Side-chain requirements of a minibinder against a clostridial NAD(+) diphosphatase

The chosen site on NAD(+) diphosphatase from Clostridia posed a mixed chemical problem. Aromatic and aliphatic groups lay among charged side chains and exposed backbone, so a binder had to cover nonpolar surface while replacing the hydrogen bonds that polar groups would otherwise make with water. All structures and outcomes described here were computed, and none was tested experimentally.

The target sequence was: MKFNYCPICGRKLEIKDSWDEGGVPYCPVDDIMYFDTPKPCIIVAIINKDKILLLKQSYIFKDSKVLLSGYVTNGETVEETVHREVLEESGLKIKNLKYLGSEYLSSKEIIMLTFMAEYDGGELRKSSEVEGVNWTNIEDALCEMNQDKIGKNIVKKVLKEIGYIGDKAYRCECDIASD

The 71-residue starting binder was: MSPYEVLRELIEQLALPTEADRLIRKLDEFEARGEKVPFSPREHRLISEAIAIKGTPDTFALFREIAAPPQ

Structure prediction before any mutation:
């Protein structure tokens, strides 16, 4: 991410030499160098028996359901971010958080830290922050997530992790007979 | 364009679709009520960074005009 203005004060950034990165955008007022780094994000598949938590959105990817995701913020571990986002967006508590690896999205300049977790209590509540949040049968998840490519990759990993056997879950991805 | 429309277009370009959707909903809700938007500190940082990358000094002024003061 290349900054043109200081996000704190709005001043046009200057260039300051770094001994190992060359010229780096610099705010002389706030005395901050803005190194070119991807934004860290989390995405989590939450499992409750044969169900997975999916979100319905109003504006972005509105014809698809998505996995819960959020930006990692200053002052939190990645794990703390996952718990906070789950509580804020769904009202749920989770346990047995498992890291599934990361994915770099070059077109968005983000690093996505991917997780699965188990439902551990709380009542699912519709937040004013999302159009809907619901438990979906895991065998239907991939069919309902056609605009969430990263989320679909995570659901495929989850199916392997829980020992899912069968073809029904994959029916919308490809013709099962050809794969 | 209204300050809300300018900010909405910026938010639509955010990398994370779930965050973009959530912010647009919040923006539209407070626009409909004619009220300043109570962005959280995390939301302020995210929007300020997006303006710093893709916006202009006028975009910062519009953001300050519609954002509620921090608590």
């Amino acid at each position: 991410m290349k900054f043109n203005y200081c996000p704190i004060c709005g001043r046009k950034l200057e260039i300051k030499d770094s001994w190992d990165e060359g010229g780096v955008p610099y705010c002389p007022v706030d005395d901050i160098m803005y190194f070119d780094t991807p934004k860290p994000c989390i995405i989590v598949a939450i499992i409750n028996k044969d169900k997975i938590l999916l979100l319905k959105q109003s504006y972005i990817f509105k014809d698809s359901k998505v996995l819960l995701s959020g930006y990692v913020t200053n002052g939190e571990t990645v794990e703390e971010t996952v718990h906070r986002e789950v509580l804020e967006e769904s009202g749920l508590k989770i346990k047995n958080l498992k890291y599934l690896g990361s994915e770099y999205l070059s077109s968005k300049e983000i690093i996505m830290l991917t997780f699965m977790a188990e439902y551990d209590g709380g009542e699912l509540r519709k937040s004013s922050e999302v159009e809907g949040v619901n438990w979906t049968n895991i065998e239907d998840a991939l069919c309902e997530m056609n605009q969430d490519k990263i989320g679909k990759n995570i659901v495929k990993k989850v199916l392997k992790e829980i020992g899912y056997i069968g073809d029904k879950a994959y029916r919308c991805e490809c013709d099962i007979a050809s794969d | 364009m209204s300050p809300y429309e300018v900010l909405r277009e910026l938010i639509e370009q955010l990398a994370l679709p779930t965050e973009a959707d959530r912010l647009i909903r919040k923006l539209d809700e407070f626009e409909a009520r004619g009220e300043k938007v109570p962005f959280s500190p995390r939301e302020h940082r995210l929007i300020s960074e997006a303006i710093a990358i893709k916006g202009t000094p006028d975009t910062f002024a519009l953001f300050r005009e519609i954002a509620a003061p921090p608590q």

Each variant carried replacements in the binder and was compared with the parent sequence, the best design up to that point.

The first variant combined T18N, E19A and A52K. Thr18 had hydrogen-bonded to target Ser69, Glu19 had rested on target Tyr71, and Ala52 had paired with the backbone of target Asn4 and Tyr5. The set was predicted to impair binding severely. No reliable complex emerged, so the cause could not be located.

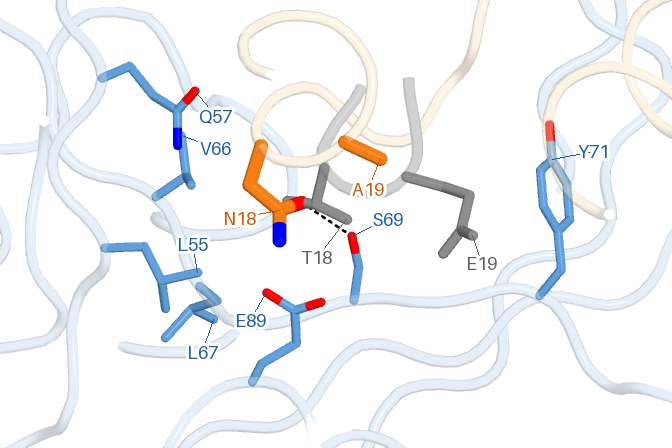
T18N and E19A near target Gln57, Ser69 and Tyr71, with old side chains in gray, new ones in orange and target residues in blue. Throughout, dashed lines are the polar contacts of just the one model drawn; only those that persist from model to model count as bonds in the text.

A15K, R22H and L46Y came next. Ala15 had contacted target Tyr71, Lys108 and Ile110, Arg22 had formed salt bridges with target Glu89 and Glu129, and Leu46 had touched Tyr71. This variant underperformed in silico. Tyr46 reached target Lys39, but Lys15 made little contact and His22, shorter and mostly uncharged, lost the salt bridges, a plausible cost.

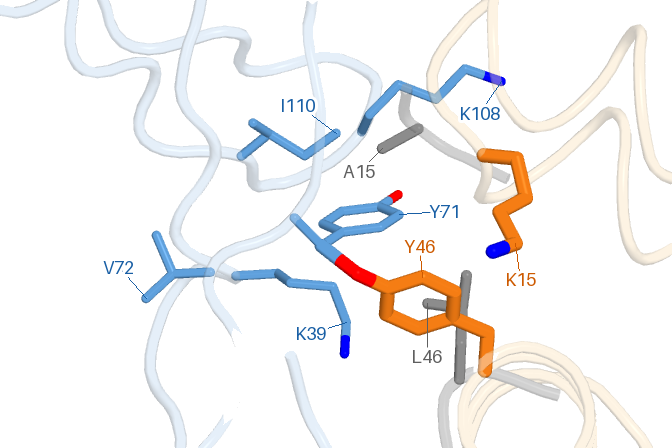
A15K and L46Y beside target Lys39, Tyr71 and Lys108.

P17L, E19Y and I51E altered a proline lying against target Ile60 and Phe61, the glutamate on target Tyr71, and an isoleucine grazing target Tyr5. Together they were expected to hurt badly. Without a dependable binding mode, the contacts offered no explanation.

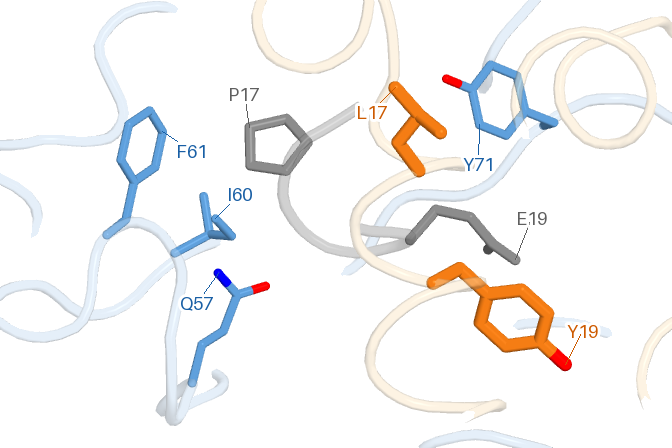
P17L and E19Y overlaid on the parent's pose, near target Ile60, Phe61 and Tyr71.

In the variant with L16F, E19H and T56V, Leu16 had nestled against target Cys41, Ser69, Gly70 and Tyr71, Glu19 had adjoined Tyr71, and Thr56 had skimmed target Tyr5. The combination was predicted to be deleterious. Phe16 left Cys41 and Gly70 for target Leu105, Ile110 and Met112, while His19 lay on Gly70 and Tyr71. The ring may have fitted this recess less well than leucine.

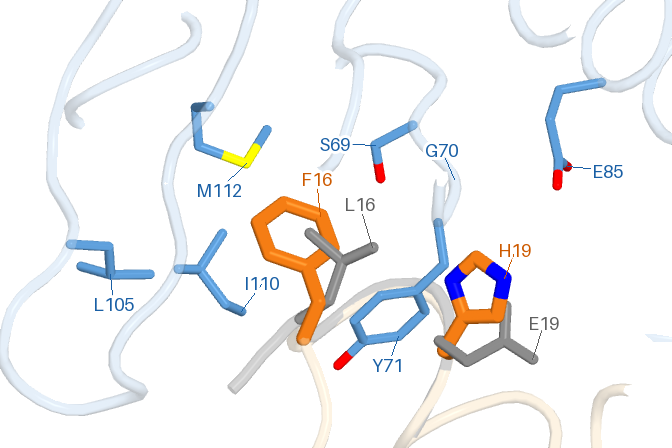
L16F and E19H among target Tyr71, Leu105, Ile110 and Met112.

D21E lengthened an aspartate that accepted hydrogen bonds from the backbone of target Ser58, Tyr59 and Ile60. It was predicted to be neutral and was not retained. Glu21 kept those bonds, suggesting that this loop accepted a carboxylate at either length.

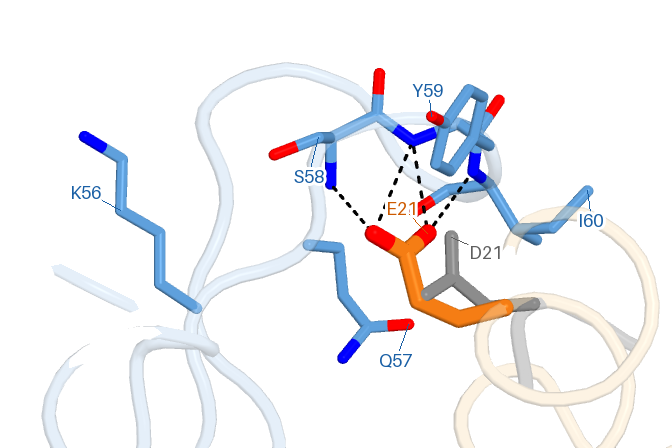
D21E against the target loop from Lys56 to Ile60.

T18H, A52Q and F60R enlarged the threonine at target Ser69 and the alanine at target Asn4 and Tyr5, and replaced a phenylalanine covering Tyr5 and target Gly10. The variant underperformed by a wide margin in silico and had no credible pose. Crowding was possible, but no replacement could be singled out.

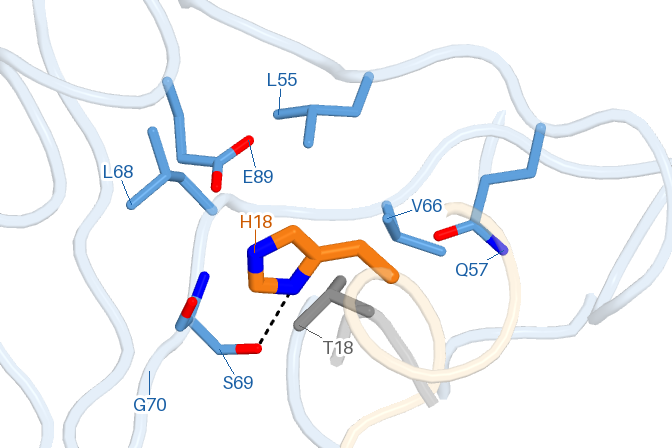
T18H surrounded by target Gln57, Val66, Ser69 and Glu89.

L23I, I24L and R42E were then introduced. Leu23 had no stable contact, Ile24 touched target Tyr59 and Ile60, and Arg42 paired with target Glu88 while sitting near target Arg84. These replacements were predicted to improve binding and entered the parent sequence. Leu24 preserved the packing, Glu42 only brushed target Tyr71, and the backbone of binder Glu12 and Gln13 gained hydrogen bonds to target Lys108. Relief of repulsion from Arg84 may have outweighed the lost salt bridge, although R42E was never examined alone.

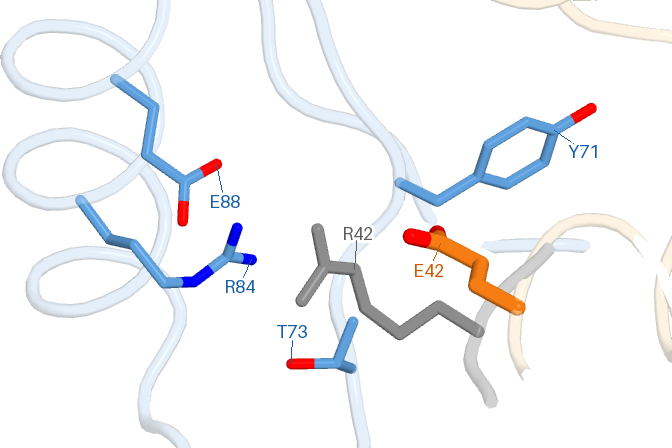
R42E near target Tyr71, Thr73, Arg84 and Glu88.

S48F, E49A and A52H affected the binder's third helix, where all three original residues touched target Pro7, Glu49 paired with target Lys39, and Ala52 met the target backbone. The set was predicted to be strongly deleterious, and no trustworthy complex formed. Like both earlier variants that enlarged Ala52, it hinted at limited room there, though other replacements always accompanied that change.

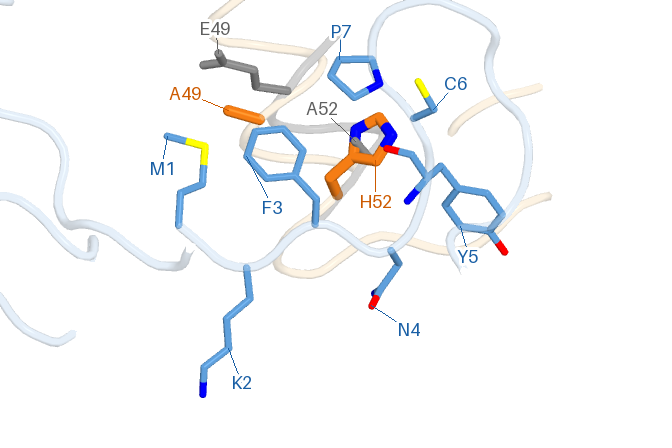
A52H and E49A alongside the target segment from Met1 to Pro7.

I53S replaced an isoleucine that lay on target Met1 and Phe3 and bonded through its backbone to target Asn4. It was expected to help and was carried forward. Ser53 kept these contacts and added a hydrogen bond to the backbone of target Lys2. A small hydroxyl group apparently suited this exposed backbone better than a branched hydrocarbon.

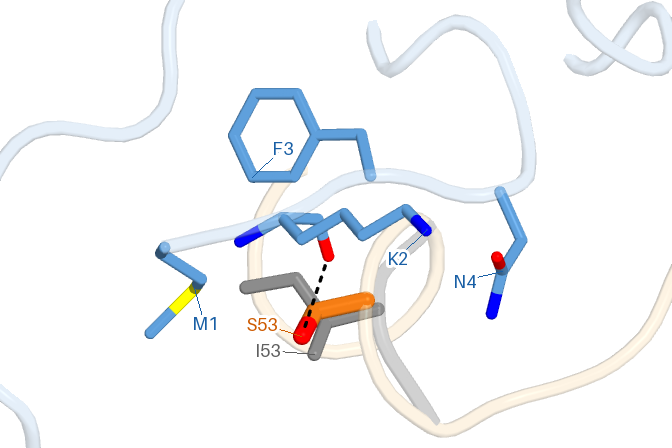
I53S next to target Met1, Lys2, Phe3 and Asn4.

E19D shortened the glutamate resting on target Tyr71. This was predicted to impair binding. Asp19 still touched the ring, but binder Arg22 lost its salt bridge to target Glu89, and binder Arg25 withdrew from target Glu129. Since the charge was unchanged, the longer side chain may have helped position the helix.

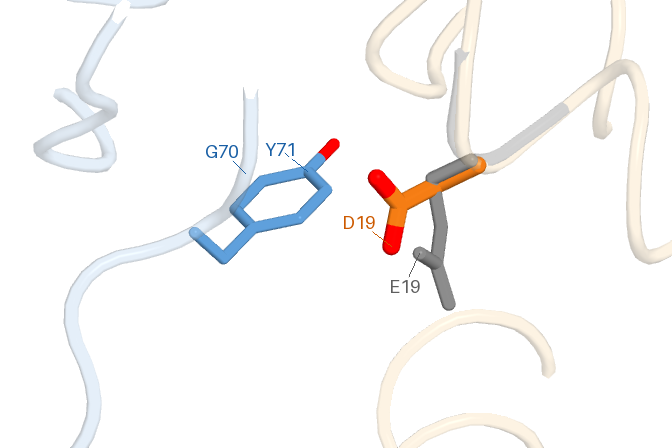
E19D beside target Gly70 and Tyr71.

A15L, T18A and S40T followed. Ala15 bonded through its backbone to target Lys108, Thr18 hydrogen-bonded to target Ser69, and Ser40 had no lasting contact. The variant outperformed the parent sequence in silico and succeeded it. Leu15 kept the backbone bond, Thr40 remained off the interface, and Ala18 gave up the bonds to Ser69. The contacts did not explain the gain, but those bonds were evidently dispensable.

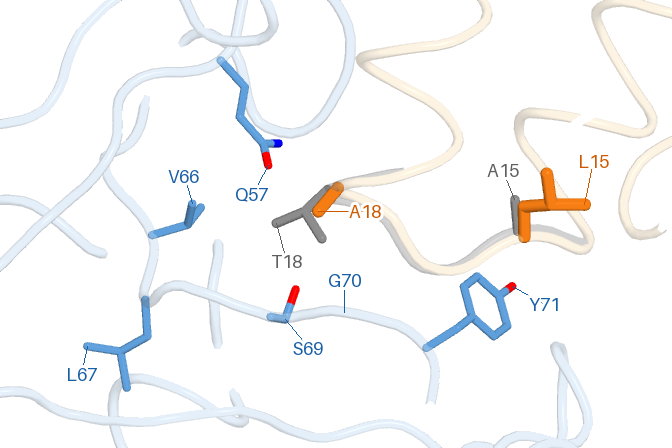
T18A and A15L near target Gln57, Ser69 and Tyr71.

L15K, L16I and R22K changed the leucine bonded to target Lys108, the leucine in the recess beside target Tyr71, and the arginine bridging target Glu89 and Glu129. They were expected to hurt considerably. Lys15 lay against Lys108, a like charge, and the backbone bonds to that residue disappeared. Ile16 lost its backbone bond to Tyr71 and contact with target Gly70, Ile110 and Met112, while Lys22 held only Glu129. Any of these losses could have contributed.

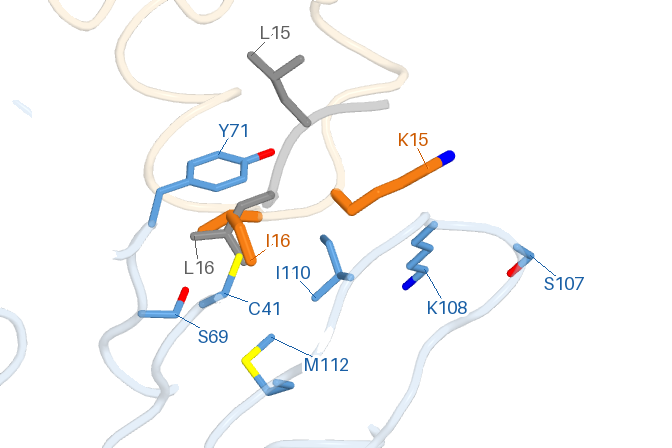
L16I and L15K among target Cys41, Tyr71, Lys108, Ile110 and Met112.

Before Q13S, A18N and G55V, the Gln13 backbone bonded to target Lys108, Ala18 lightly touched target Gln57 and Ser69, and Gly55 grazed target Tyr5. This combination was predicted to impair binding greatly. Ser13 kept its bond and Asn18 bonded to target Leu67 and Ser69, yet binder Ser53 lost target Lys2 and Phe3. Valine may have distorted the nearby loop, or asparagine may have been too large.

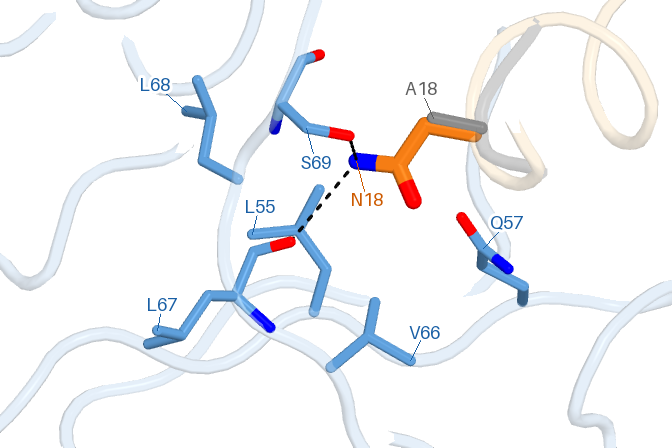
A18N near target Gln57, Leu67 and Ser69.

L15F, A18S and D21W replaced the leucine at target Lys108, the alanine near target Ser69, and the aspartate anchoring the target loop from Ser58 to Ile60. The variant was predicted to be highly deleterious. Phe15 kept its backbone bond and Ser18 bonded to Ser69, but Trp21 lost the loop hydrogen bonds and reached toward target Glu129 and Val130. Removing the carboxylate was the likeliest cause.

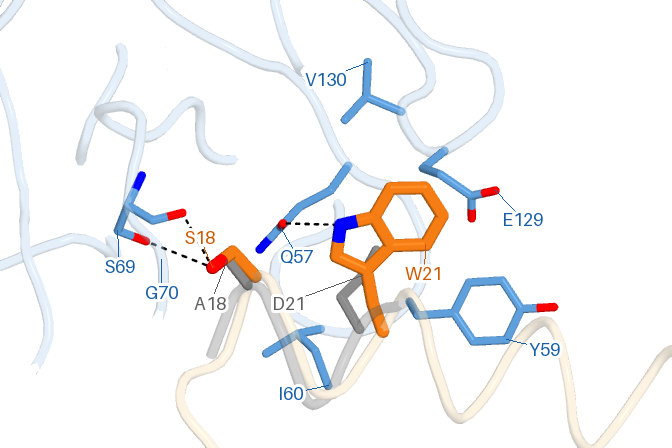
D21W and A18S with target Gln57, Tyr59, Ile60, Ser69 and Glu129.

L14Q, F60I and R64L altered a marginally contacting leucine, the phenylalanine spanning target Tyr5, Pro7 and Gly10, and an arginine bonded to the backbone of target Cys9. The variant underperformed in silico. Gln14 stayed peripheral, Ile60 of the binder retained only Tyr5, and Leu64 made no stable contact, so reduced coverage of this loop probably mattered.

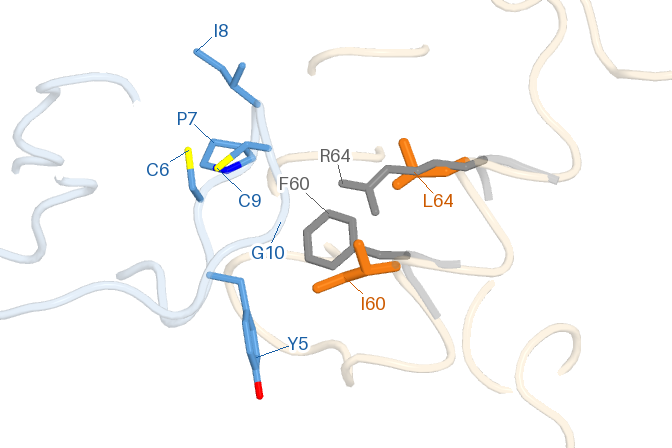
F60I and R64L facing the target segment from Tyr5 to Gly10.

The best design overall carried A15L, T18A, L23I, I24L, S40T, R42E and I53S. It far outperformed the starting binder in silico, with a confidently predicted interface.

Its sequence was: MSPYEVLRELIEQLLLPAEADRILRKLDEFEARGEKVPFTPEEHRLISEAIASKGTPDTFALFREIAAPPQ

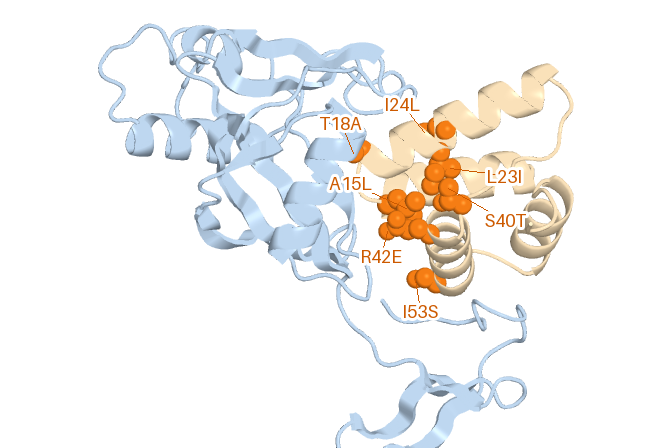
The final complex, with the target in pale blue, the binder in pale orange and side chains differing from the start as orange spheres.

Around the target's central strands and adjoining loops, the predictions favored leucine at binder position 16 for the recess beside target Tyr71, glutamate over aspartate at 19, a carboxylate at 21 for the backbone from target Ser58 to Ile60, and arginine at 22 for target Glu89 and Glu129. Along the target's N-terminal segment, they favored serine at binder position 53 and were consistent with keeping Glu49, Ala52, Phe60 and Arg64. Only the preferences at 19 and 53 and the tolerance of either acid at 21 rested on single replacements. More tentatively, the predictions argued against side chains larger than threonine at 18, added bulk at 52, and positive charge at 15 or 42, near target Lys108 and Arg84 respectively.